# Interface replacements in a nanobody designed against an Aureimonas DUF4174 protein

The starting design was a 120-residue nanobody (VHH) modelled against a DUF4174 domain-containing protein from Aureimonas, which it met with all three CDRs and part of its framework.

Target sequence: MANPLAAVRWEQRVLLLFGREPAIQEQMGKLAIDENGLIERRLLVLSVDATVETFAGQPPAMLPSATDLRRQFGVDADSFYTAVLVGLDGGEKWRSTEITAPETIFAVIDAMPMRRAGSEPPRQP

Starting nanobody: EVQLVESGGGLVQAGGSLRLSCAASGFTISNVDLYWYRQAPGKEREWVAAIDTDGSTGYADSVKGRFTISRDNSKNTVYLQMNSLKPEDTAVYYCNVNNDNIHLPKFDYWGQGTQVTVSS

Structure prediction before any mutation:
């Protein structure tokens, strides 16, 4: 299967908000409080209902279809709400079916190897 | 056992070029994404470049257009070609393989690093 987020790989992280409009609106409302937090983390935020729309970040010229995103990330069209966080490498790093405080999402991003700074090389297996 | 061994570092004048190599053992690189990081004295370690299994590449803004990551799966080796070097590129360069995708086994391995020093 082609990677529907290939256009932003290595450039932006992606937060996919799948589900019904009321849940998506609630999550976006929380995210809107800290717009700088989104920008600093290069976070592209896409809402995925019947169509895909950009809430924040720099959208690619062609947005992937809702069908392709649901297939790629295994999210049922019936799901009331599912958030999926995708790293710079295009891999899924986190998901939730609950409306989530932005601080929790940011903490996951800040722990990613390509985000973390000042870390010593790991010494364990 | 997984090992990553960097080589090719050294002293070079500004504007010069170096090619770093990272030889992997204990696993085949063909199935993993590969990364270069660097850490300058007194500074935080930063990501430099990445290459995936399909050969797609990504670069930090500070090195775009000057550095090229590549892989040779037959030699189990990843490379970093560094051109138009600047004193700001002075750092220890680390080869890394990692995976933190929640659907796959997690791992995070680093080499010992190789020193690159760019004189003005």

All structures and binding outcomes were computed, not measured. Numbering runs sequentially along each chain and follows no antibody scheme.

CDR3 lay along target G91 to W94, and CDR2 covered target R9 and W10. In CDR1, D33 sat near target D89, while Y35 shared target M114 with framework W47. Other framework residues formed salt bridges with target E11 and R42 or touched the target's C-terminal stretch. Each candidate was built on the current lead, initially this design.

## Y35→F + S56→D + D100→W

Binder Y35 rested on target M114, and binder S56 hydrogen-bonded to target W10. In CDR3, D100 formed a salt bridge with target K93, close to the like charge of target D89. With these replacements, predicted binding fell far below that of the current lead. No reliable pose emerged. Losing the salt bridge may have contributed, but its effect could not be separated from the others.

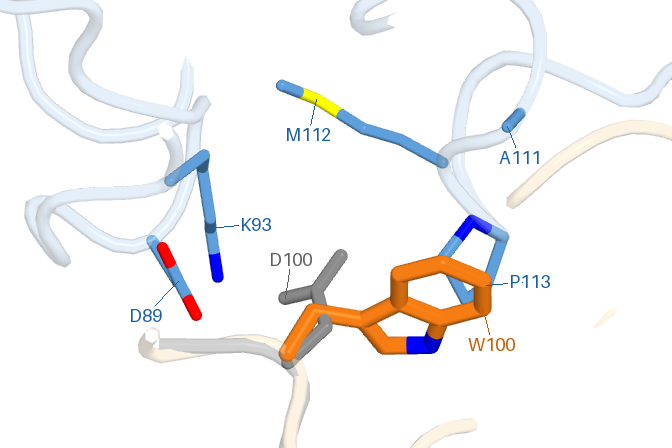
Binder D100→W near target D89, K93 and P113, with the old side chain gray, the new one orange and target residues blue. Throughout, dashed lines are the polar contacts of just the one model drawn; the discussion ignores those that don't recur across predictions.

## D33→N + N99→S

D33 in CDR1 held its negative charge near target D89, while N99 in CDR3 had no lasting contact. Compared with the current lead, this candidate was predicted to bind better, and both replacements were carried forward.

Binder N33 now hydrogen-bonded to target D89, S99 stayed out of contact, and binder N98 and D100 gained packing against target P113. The likeliest explanation was that an amide of similar size turned repulsion between carboxylates into a hydrogen bond, although D33→N was not tested alone.

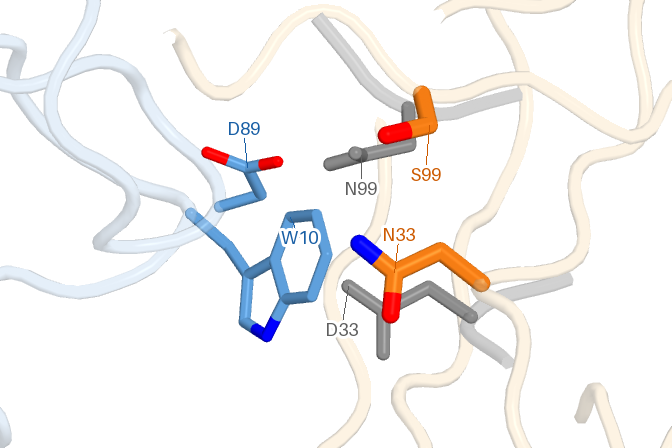
Binder D33→N + N99→S, shown with target W10 and D89.

## D52→N + D54→S + H103→Y

In CDR2, D52 paired with target R9 and touched target W10, whereas D54 had no steady partner. H103 in CDR3 lay against target E92 and hydrogen-bonded to it. Following these replacements, the target was expected to be bound far more weakly than by the current lead. The nanobody could not be placed with confidence, and the earlier contacts did not establish why such modest changes cost so much.

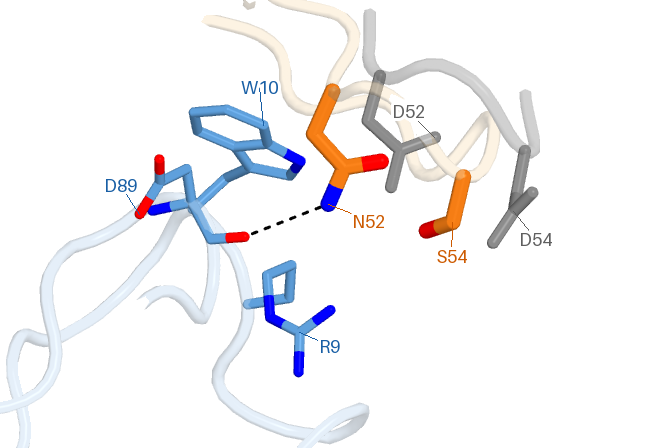
Binder D52→N + D54→S beside target R9, W10 and D89.

## G58→F + D100→A + I102→K

G58 in CDR2 grazed target W10, and binder D100 contacted target K93 and P113. I102 in CDR3 made a backbone-to-backbone hydrogen bond with target E92 and packed against target E92 and K93. The combination was a heavy loser in predicted binding and gave no dependable pose. Alanine cannot form a salt bridge, and the new lysine may have been repelled by target K93.

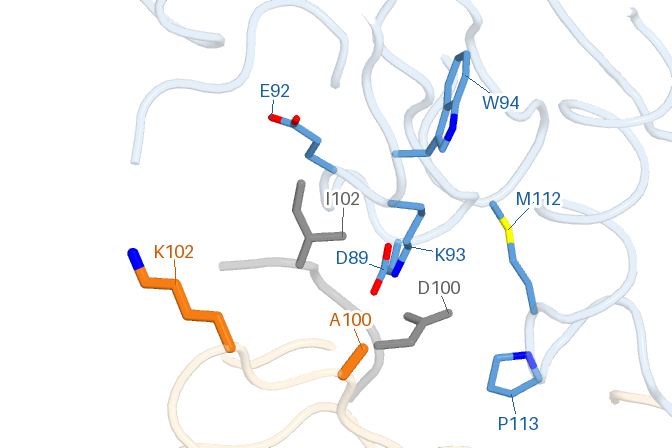
Binder D100→A + I102→K laid onto the earlier design's pose, near target E92, K93, W94 and P113.

## A50→T + S56→A + D100→P

In CDR2, A50 packed against target W10 and S56 hydrogen-bonded to it, while binder D100 paired with target K93. For predicted binding, the replacements were strongly detrimental. The model settled on no clear arrangement. Possible causes included losing the hydroxyl and carboxylate, and proline's constraint on the CDR3 backbone.

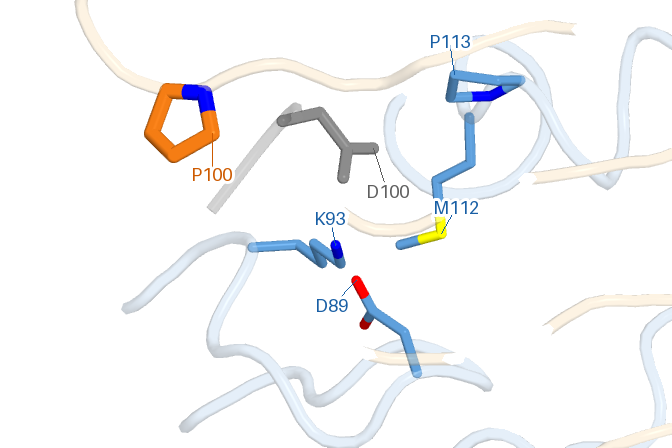
Binder D100→P superimposed on the earlier design's pose, with target D89, K93, M112 and P113.

## D100→Q + I102→N

Both positions lay in CDR3, where D100 held the salt bridge to target K93 and I102 ran alongside target E92. When the replacements were applied, modelled binding weakened greatly.

Binder Q100 touched only target P113. Binder N102 kept the backbone bond and added a hydrogen bond to target E92, but neighboring H103 lost its hold on that residue. Elsewhere, binder D54 gained a salt bridge with target R9, and framework E44 left target G118. The new polar contacts apparently did not repay what CDR3 had lost.

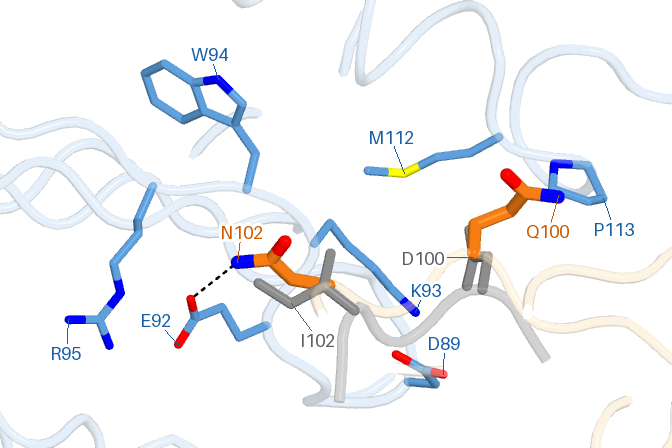
Binder D100→Q + I102→N among target E92, K93, W94 and P113.

## S30→R + H103→Y

S30 in CDR1 had no stable contact, and binder H103 engaged target E92. Predicted binding was about level with that of the current lead, so neither replacement was kept.

Binder R30 found no partner, Y103 reproduced the histidine's packing and hydrogen bond, and I102 gained contact with target W94. One polar aromatic side chain seemed able to stand in for another.

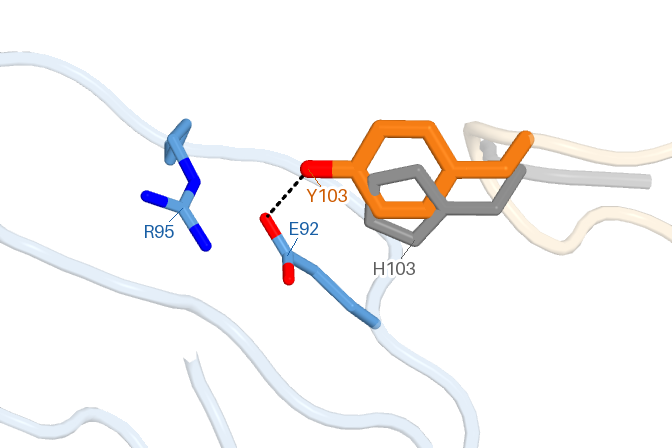
Binder H103→Y next to target E92 and R95.

## A50→P + D52→T + D100→K

Binder A50 and D52 lay against target W10, and binder D52 and D100 formed salt bridges with target R9 and K93, respectively. Set against the current lead, the candidate's computed binding was judged far worse. No trustworthy pose was found. Lysine would face the like charge of target K93, and proline may have distorted the strand entering CDR2.

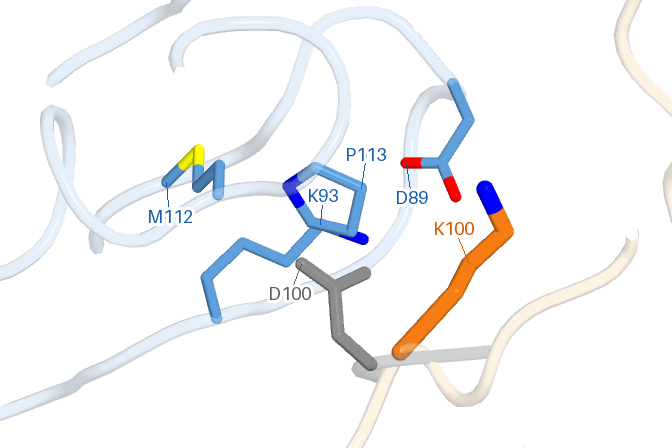
Binder D100→K laid onto the earlier design's pose, beside target D89, K93, M112 and P113.

## N33→R + Y35→H + I102→R

In CDR1, N33 hydrogen-bonded to target D89 and Y35 touched target W10 and M114. Binder I102 lay against target E92 and K93. After these replacements, the target was predicted to be held far less well, and the pose became uncertain. Although acidic target residues were nearby, the arginines may have been too long for these sites, and histidine offered less packing surface than tyrosine.

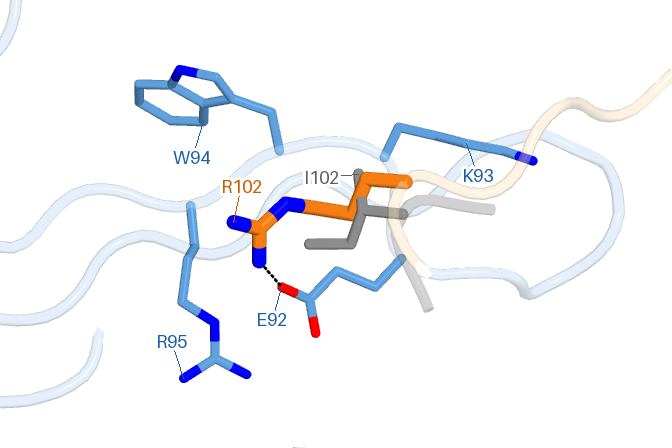
Binder I102→R with target E92, K93, W94 and R95.

## D52→S + G58→A + D100→N

Binder D52 and D100 were paired with target R9 and K93, and binder G58 only brushed target W10. This candidate lost to the current lead in predicted binding.

Hydrogen bonds from binder S52 and N100 replaced the salt bridges, and binder A58 packed against target W10. Binder D54 picked up a salt bridge with target R9, while framework K64 lost its own with target E11. Weaker charge pairing may explain the decline, and asparagine's continued contact with target K93 may have limited it.

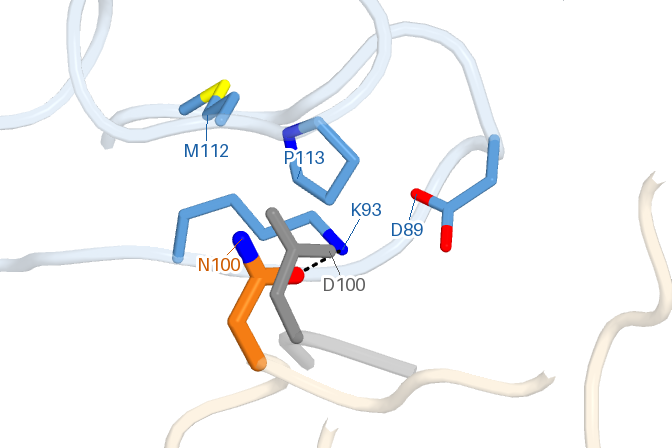
Binder D100→N near target D89, K93, M112 and P113.

## Y35→F + A50→L + G58→E

All three binder residues bordered target W10, G58 only lightly, and Y35 also reached target M114. In terms of expected binding, the change was highly unfavorable. No well-defined complex was predicted. Larger side chains at binder positions 50 and 58 could have crowded the tryptophan, though loss of the tyrosine hydroxyl could also have mattered.

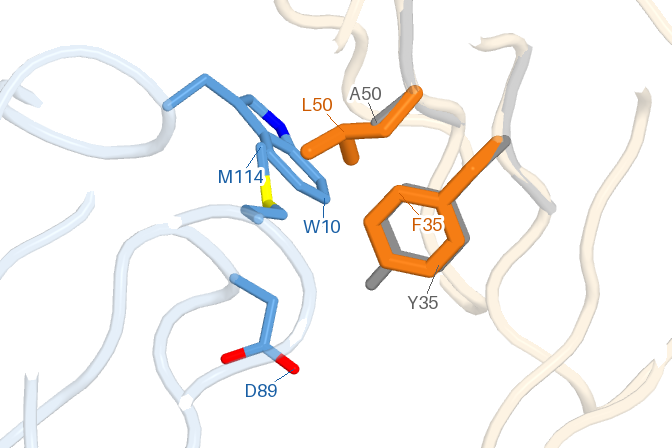
Binder Y35→F + A50→L overlaid on the earlier design's pose, with target W10, D89 and M114.

## D54→S + N98→H + H103→Y

Binder D54 had no persistent contact. In CDR3, N98 touched target P113 and H103 bonded to target E92. With the replacements in place, predicted binding strengthened, and this candidate became the current lead.

Binder S54 remained free, while H98 and Y103 kept their predecessors' contacts, so the contacts did not explain the gain. H103→Y had been neutral alongside S30→R, which pointed tentatively to the other replacements. A histidine ring might, for example, fit better against the target's proline.

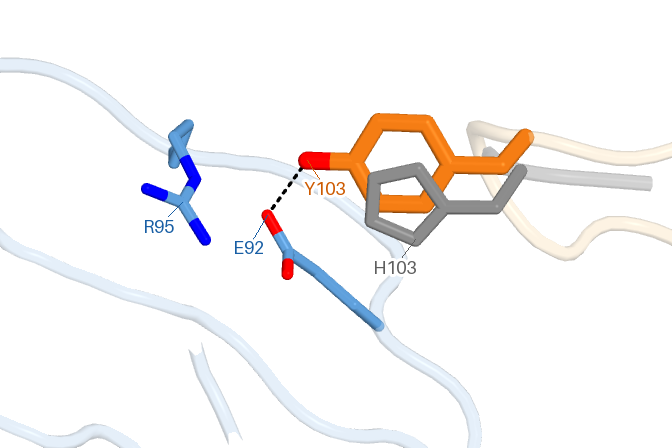
Binder H103→Y shown against target E92 and R95.

## A50→G + D52→R + S56→L

These CDR2 residues all contacted target W10, S56 through a hydrogen bond, and D52 also paired with target R9. Predicted binding dropped steeply relative to the current lead, leaving no reliable pose. Arginine may have been repelled by target R9, and leucine had no hydroxyl to offer target W10.

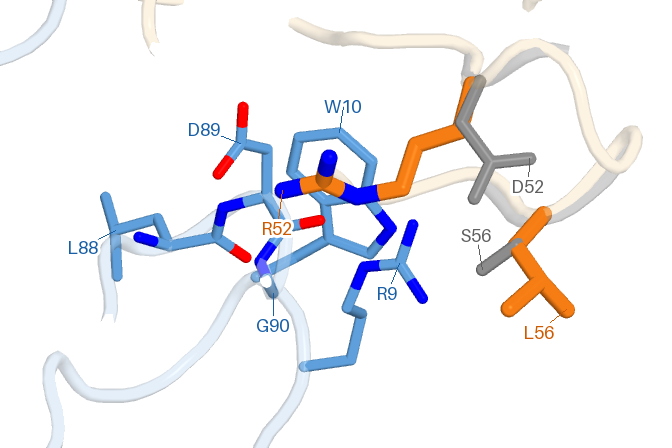
Binder D52→R + S56→L laid onto the earlier design's pose, near target R9, W10 and D89.

## V32→Y + H98→Y + N101→S

V32 in CDR1 made no steady contact. In CDR3, H98 rested on target P113 and N101 skimmed target G91 to K93. Assessed against the current lead, the candidate was predicted to bind far worse.

The pose shifted. Binder Y98 still touched target P113, but Y32 and S101 had no stable partners. Binder I102 lost its backbone bond and packing with target E92, and binder D100 left target P113. The replacements probably acted indirectly, by displacing CDR3.

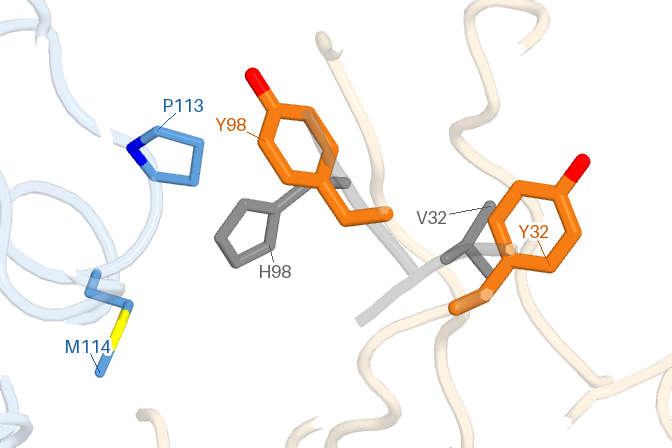
Binder H98→Y + V32→Y, shown with target P113 and M114.

## G58→L + H98→F + N101→R

Binder H98 lay on target P113, while binder G58 and N101 made glancing contact with target W10 and G91 to K93, respectively. Following the replacements, much poorer binding was expected than with the current lead. The model gave no convincing placement. Each side chain had grown, suggesting that light contact did not necessarily mean spare room.

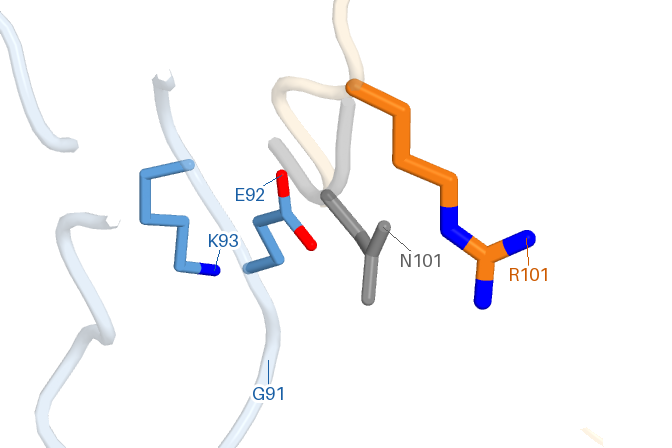
Binder N101→R superimposed on the earlier design's pose, beside target G91, E92 and K93.

## Y35→L + N101→S + I102→Y

Binder Y35 touched target M114. Binder N101 lay loosely along target G91 to K93, where I102 packed and made its backbone bond. This set lost by a wide margin in computed binding, and its pose was unresolved. Removing the ring beside target M114 or adding one within CDR3 could each have spoiled the fit.

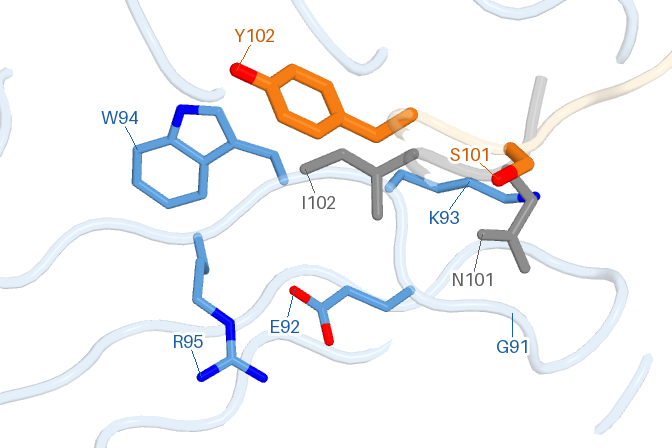
Binder I102→Y + N101→S along target G91 to R95.

## S30→R + L34→A + D52→N

S30 and L34 in CDR1 had no regular target contact, while binder D52 paired with target R9 and touched target W10. For predicted binding, the replacements were beneficial, and all three were kept.

Binder R30 and A34 remained out of contact. Binder N52 gave up the salt bridge, stayed on target W10 and hydrogen-bonded to the backbone of target D89. Binder S56 added a backbone hydrogen bond to target W10, binder Y103 bonded to target R95, and framework D61 no longer sat near the like charge of target E11. Unlike aspartate, asparagine can donate a hydrogen bond, which may have suited this site, although L34→A could also have helped by adjusting the fold.

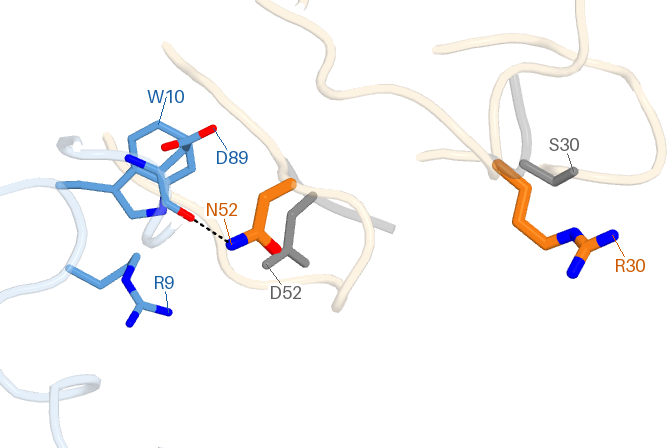
Binder D52→N + S30→R, shown with target R9, W10 and D89.

## S30→R + D33→N + L34→A + D52→N + D54→S + N98→H + N99→S + H103→Y

The best design overall carried these eight replacements. It had a confidently modelled interface and was predicted to bind far better than the starting design.

Final nanobody: EVQLVESGGGLVQAGGSLRLSCAASGFTIRNVNAYWYRQAPGKEREWVAAINTSGSTGYADSVKGRFTISRDNSKNTVYLQMNSLKPEDTAVYYCNVHSDNIYLPKFDYWGQGTQVTVSS

It included D52→N + D54→S + H103→Y, the same set that had sharply lowered predicted binding in an earlier lead. The effect of that set therefore appeared to depend on the residues at binder positions 30, 34 or 98.

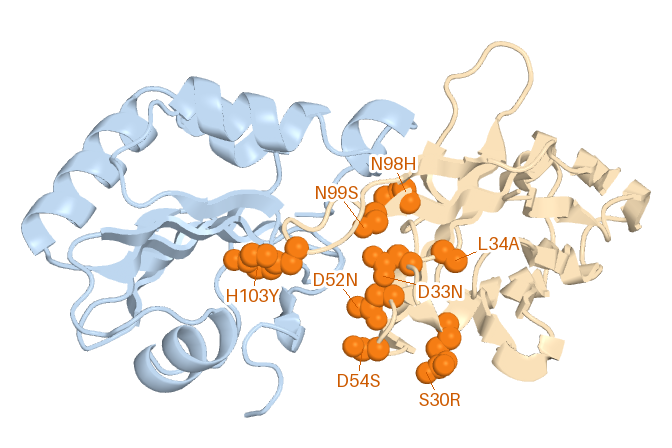
The whole final complex, with the target pale blue, the binder pale orange and side chains that differ from the start as orange spheres.

The predictions favored a CDR3 fitted along target G91 to R95. Binder D100 supplied an acid for target K93, I102 provided aliphatic packing and a backbone bond to target E92, and a polar aromatic at position 103 also engaged target E92. Histidine at binder position 98 suited target P113. Near target D89, neutral amides at binder positions 33 and 52 were favored. Around target W10 and M114, the leads retained binder Y35 and W47 as aromatic surfaces, small A50 and G58, and the hydroxyl of S56.

The predictions argued against replacing binder Y35, D100 or I102, adding bulk around target W10, or placing positive charge beside target R9 or K93. Because every candidate combined replacements, these preferences remained inferences about individual positions.